# Side-chain changes in an antibody Fv against CutA

The target was the divalent-cation tolerance protein CutA from Archaeoglobus fulgidus.

Target sequence: MHNFIYITAPSLEEAERIAKRLLEKKLAACVNIFPIKSFFWWEGKIEAATEFAMIVKTRSEKFAEVRDEVKAMHSYTTPCICAIPIERGLKEFLDWIDETVE

Starting Fv, with VH and VL each numbered sequentially: VH: EVQLVQSGAEVKKPGASVKVSCKASGYTFTSHAMHWVRQAPGQGLEWIGGIIPVFDLTYYRRKFQGRVTMTADTSTSTVYMELSSLRSEDTAVYYCAREGYIEDAKTDVFVYWGQGTLVTVSS VL: DVQVTQSPSSLSASVGDRVTITCRSSQSDPPNRRKIFISWYLHKPGKAPQLLIYDTSKRASGVPDRFSGSGSGTDFTLTISSLQPEDFATYYCLQNYNNQATFGQGTKVEIK

All structures and binding effects described here were predicted by computation, and none was measured.

## Mutant 1: VL D29->P

VL D29, in CDR-L1, only grazed target W42. When proline was modeled there, the complex was stabilized, and this mutant became the working design.

Proline made equally little contact, but VH H32 gained a hydrogen bond to target E13, while VL Q27 and S28 lost contacts. Proline restricts the backbone, so the benefit may have come from loop shape.

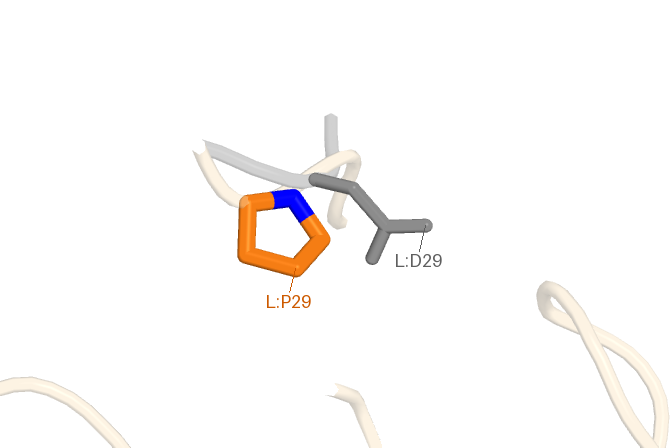
VL D29->P, with the old side chain gray and the new one orange; target residues, where drawn in close-ups, are blue. The close-ups each come from a single predicted structure, whose polar contacts are dashed; only those that persist from model to model count as bonds in the text.

## Mutant 2: VH A33->S and VL K35->Q

VH A33 had no steady partner, and VL K35 shared a backbone hydrogen bond with target S75. Predicted binding after both changes remained comparable, so neither was kept.

Serine hydrogen-bonded to target E13, whereas glutamine lost the S75 bond. Gain and loss may have cancelled.

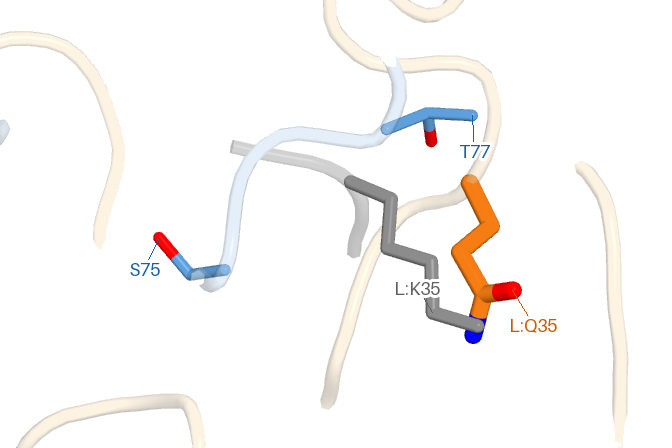
VL K35->Q beside target S75 and T77.

## Mutant 3: VH Y101->D and VL R34->Q

VH Y101 lay against target R17 and made a backbone hydrogen bond to E13. VL R34 contacted target P10, S75 and Y76 and formed a salt bridge with E14. Introducing both changes left computed binding essentially unchanged, and the working design stood.

Aspartate found no steady partner, while glutamine retained target P10 and Y76. New contacts elsewhere, including VH F55 against target F34, possibly compensated.

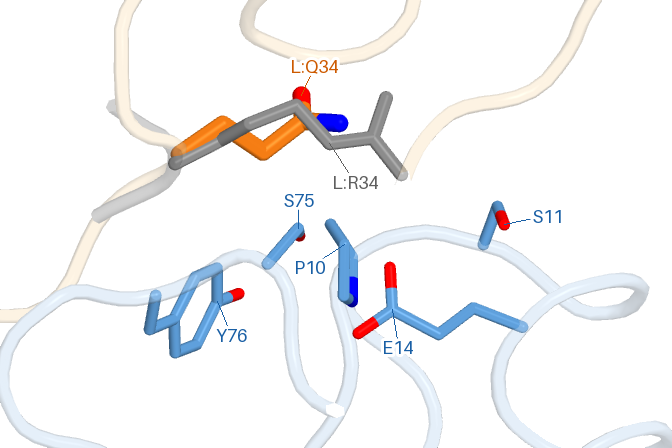
VL R34->Q with target P10, S11, E14, S75 and Y76.

## Mutant 4: VH A105->Q

VH A105, in CDR-H3, hydrogen-bonded through its backbone to target R17. Versus the working design, the glutamine mutant was predicted to be the weaker binder and was dropped.

Glutamine lost that bond and merely brushed target E13. VH K106 now sat near target R17, suggesting repulsion between positive charges.

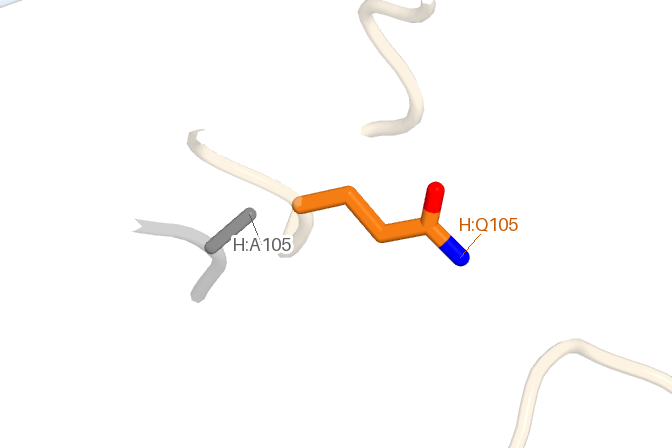
VH A105->Q, with the old binder overlaid on the new pose.

## Mutant 5: VH S31->N

VH S31, in CDR-H1, lightly touched target L12 and E16. With asparagine modeled, the complex was about as stable, and serine stayed.

Asparagine made the same faint contacts, as might be expected at the edge of an interface.

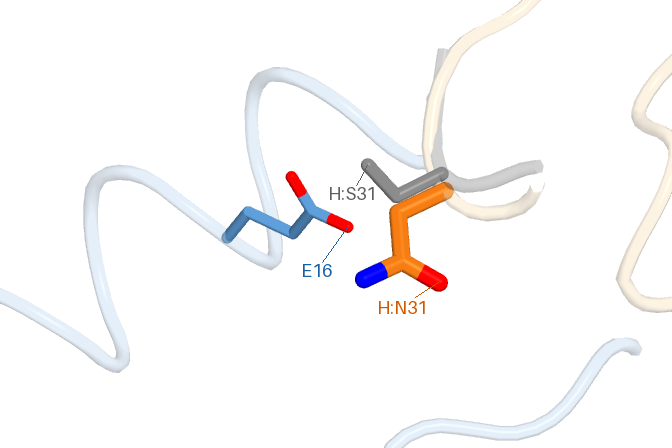
VH S31->N near target E16.

## Mutant 6: VL F37->T

VL F37 rested against target S75. Predicted binding deteriorated after the change to threonine, so phenylalanine was retained.

The mutant could not be placed reliably on the target, leaving its contacts unknown. A small polar side chain may have failed to replace the ring's packing.

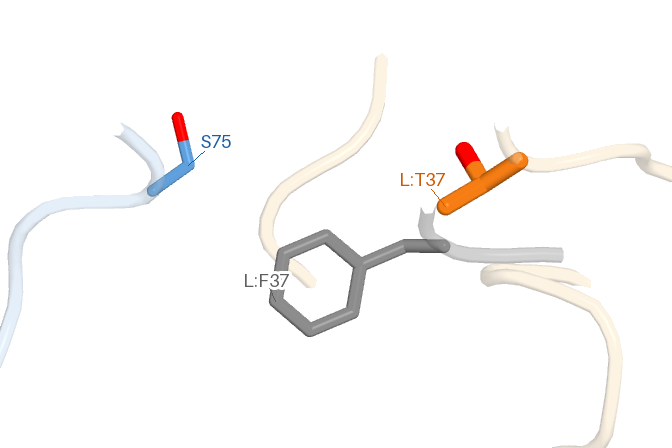
VL F37->T with target S75.

## Mutant 7: VH T107->D and VL R33->A

VH T107 skimmed target R17 and S75, while VL R33 packed against target F40 and formed a salt bridge with E51. Introducing aspartate and alanine left predicted binding much the same, and neither was adopted.

Both new residues made only marginal contact. VL N32 took over the packing against target F40, perhaps cushioning the loss of arginine.

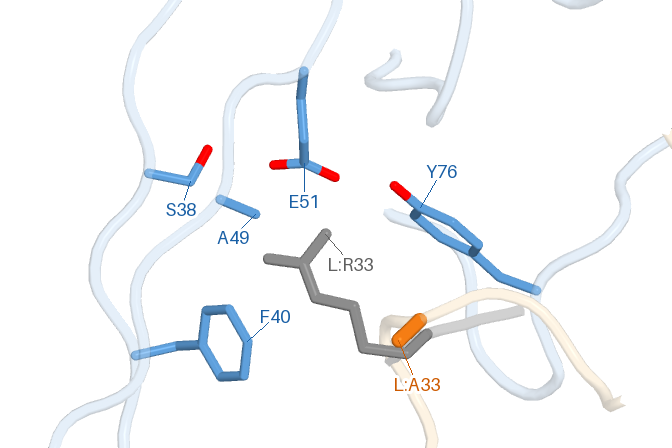
VL R33->A among target S38, F40, A49, E51 and Y76.

## Mutant 8: VH G100->Y and VH K106->L

VH G100 scarcely reached target E13. VH K106 hydrogen-bonded with target R17 and A72 and lay against M73 and S75. The double mutant was predicted to bind slightly more weakly than the working design and was set aside.

Tyrosine added no real packing, and leucine kept neither hydrogen bond. Those losses may have mattered, although the two changes were not separated.

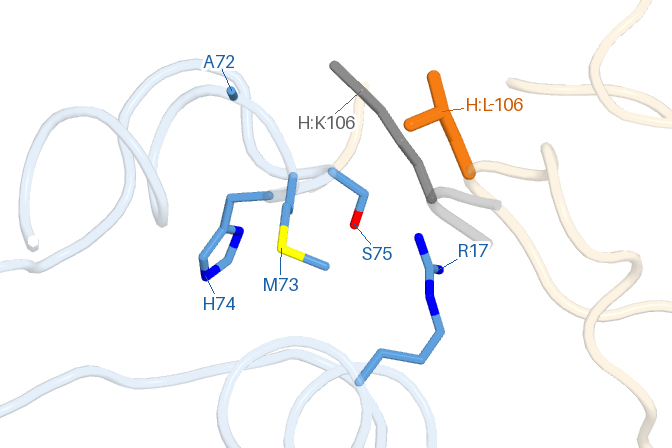
VH K106->L with target R17, A72, M73, H74 and S75.

## Mutant 9: VH I52->V and VH Y101->D

VH I52, in CDR-H2, packed against target L12 and F52, and VH Y101 engaged target E13 and R17. When both changes were modeled, the complex was greatly destabilized, and the pair was discarded.

No trustworthy pose emerged to explain this. The aspartate had been tolerated in mutant 3, so the cost apparently depended on its companion change.

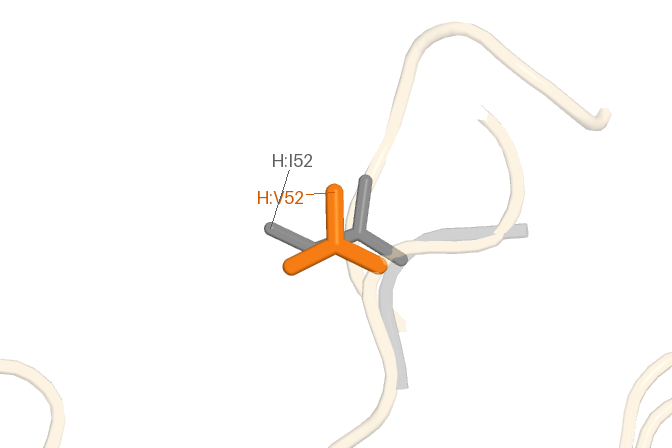
VH I52->V, with the old binder superimposed on the new pose.

## Mutant 10: VL N98->Y and VL N99->L

In CDR-L3, VL N98 and N99 hydrogen-bonded to the backbone of target A48 and T50, respectively. Computed binding remained comparable after their replacement, so both asparagines stayed.

Tyrosine packed against target P10, F40, A49, E51 and Y76, and leucine against S11, T50 and F52. The broader packing seemingly only repaid the lost hydrogen bonds.

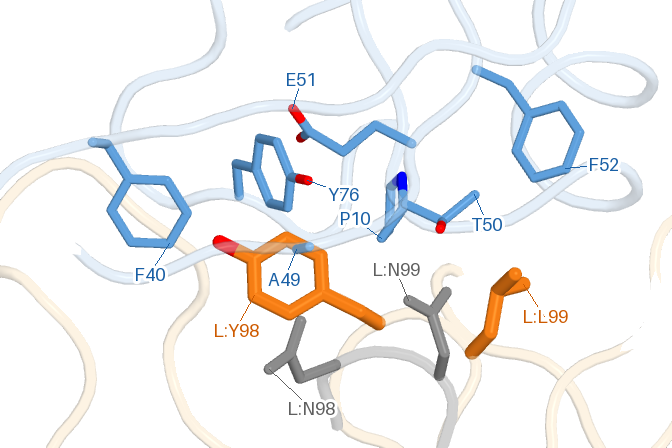
VL N98->Y and N99->L with target P10, F40, A49, T50, E51, F52 and Y76.

## Mutant 11: VH E99->V and VH A105->Q

VH E99 sat near the likewise negative target E13, and VH A105 had its backbone bond to target R17. When valine and glutamine were introduced, predicted binding improved, and both entered the working design.

Valine packed against target E13 and glutamine against R17. Since the glutamine alone had been unfavorable, relief of charge repulsion by valine was the likelier cause, though the two changes may have cooperated.

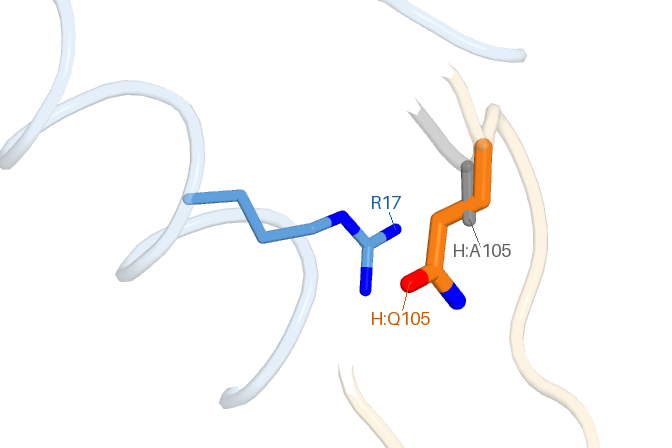
VH A105->Q beside target R17.

## Mutant 12: VL R33->T

VL R33 now contacted target F40 and Y76 and held its salt bridge with E51. Versus the working design, the threonine mutant was predicted to bind about equally well and was not carried forward.

Threonine formed backbone hydrogen bonds with target T77 and T78. VL R34 picked up the salt bridge to target E51, which probably compensated.

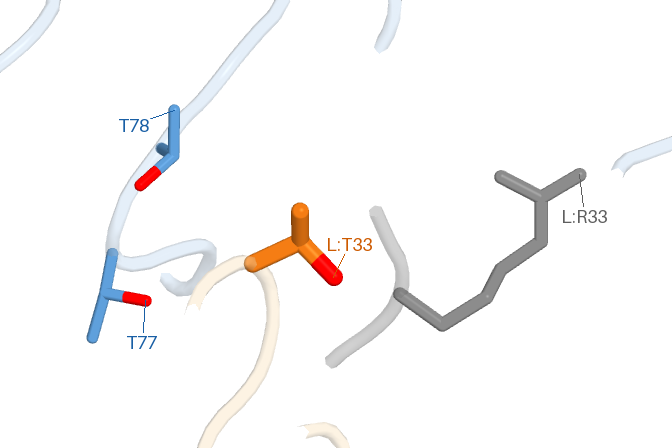
VL R33->T with target T77 and T78, the old binder overlaid on the new pose.

## Mutant 13: VH I52->V and VL R34->Q

VH I52 still touched target L12 and F52. VL R34 contacted target P10, S75 and Y76 and paired with E14, but also lay near the positive R17. When both changes were modeled, the complex was stabilized, giving a new working design.

Valine kept target L12, and glutamine kept P10 and Y76. Removing a charge near target R17 may have outweighed the lost salt bridge; that repulsion had not been apparent when mutant 3 was made. Neither change was tested alone, so neither could take the credit.

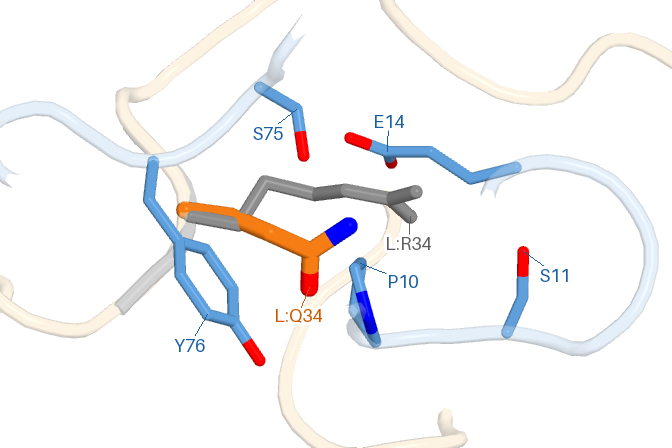
VL R34->Q among target P10, S11, E14, S75 and Y76.

## Mutant 14: VH K106->F and VL P31->L

VH K106 made a backbone hydrogen bond to target R17. VL P31 rested on target W42 and shared backbone bonds with T77 and T78. Predicted binding deteriorated after these changes, and both were rejected.

Phenylalanine kept the bond and added packing against target A72 and M73. Leucine touched target T77 but lost the bond to it and the W42 contact. A loosened CDR-L1 was one plausible cause, and loss of the lysine another.

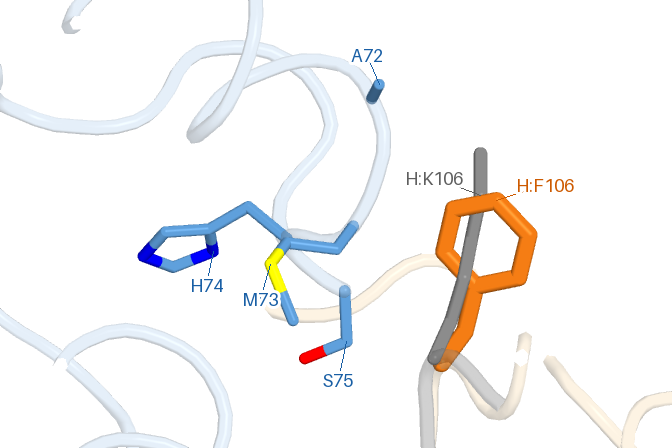
VH K106->F with target A72, M73, H74 and S75.

## Mutant 15: VH T107->Y and VL R33->L

VH T107 grazed target R17 and S75, while VL R33 engaged target F40, E51 and the T77 backbone. Introducing tyrosine and leucine sharply weakened predicted binding, so the working design stood.

The pose was too uncertain for contacts to be read. Both positions had accepted small replacements, suggesting that a bulky hydrophobic group fitted poorly at one or both.

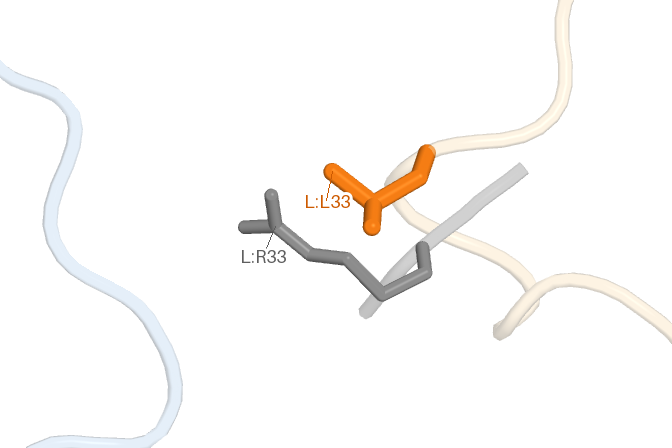
VL R33->L, with the old binder laid over the new pose.

## The final design

Mutant 13 was the best overall and was predicted to bind far better than the starting Fv. It carried VH I52->V, E99->V and A105->Q, with VL D29->P and R34->Q. Its modeled interface was moderately confident.

Final sequence: VH: EVQLVQSGAEVKKPGASVKVSCKASGYTFTSHAMHWVRQAPGQGLEWIGGIVPVFDLTYYRRKFQGRVTMTADTSTSTVYMELSSLRSEDTAVYYCARVGYIEDQKTDVFVYWGQGTLVTVSS VL: DVQVTQSPSSLSASVGDRVTITCRSSQSPPPNRQKIFISWYLHKPGKAPQLLIYDTSKRASGVPDRFSGSGSGTDFTLTISSLQPEDFATYYCLQNYNNQATFGQGTKVEIK

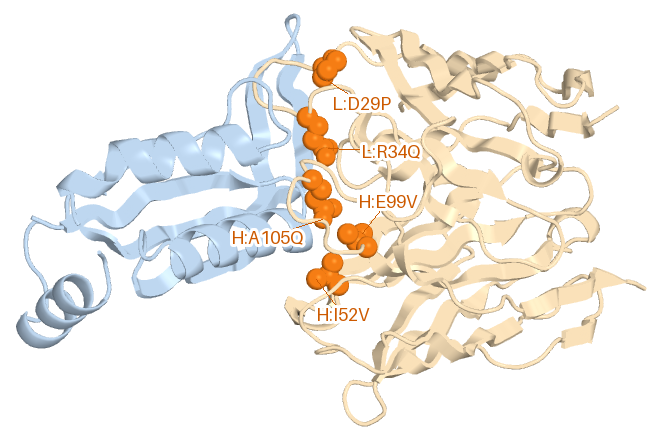
The final complex, with the target pale blue, the binder pale orange and side chains that differ from the start as orange spheres.

## What the predictions favored against CutA

In VH, the predictions favored hydrophobic side chains at 52, 55 and 57 over the patch formed by target L12, F34, P35 and F52. Along the neighboring helix, they favored uncharged VH V99 against target E13, with VH Y101 and Q105 against target R17, which also paired with VH D108.

In VL, they favored prolines at 29 to 31, the last two against target W42, and CDR-L1 backbone bonds to target S75, T77 and T78. Neutral VL Q34 covered target P10 and Y76, aromatic VL F37 met target S75, and VL N99 bonded to the target backbone. The salt bridge from VL R33 appeared replaceable, and larger CDR-L3 side chains brought no net gain.

The predictions argued against threonine at VL 37, and against VH Q105 while VH E99 remained. Paired changes also cautioned against hydrophobic replacements for VH K106, bulky hydrophobic groups at VH 107 and VL 33 together, and trimming VH I52 while replacing VH Y101 with aspartate. Overall, they favored easing like-charge contacts near target E13 and R17 while preserving packing and backbone hydrogen bonds.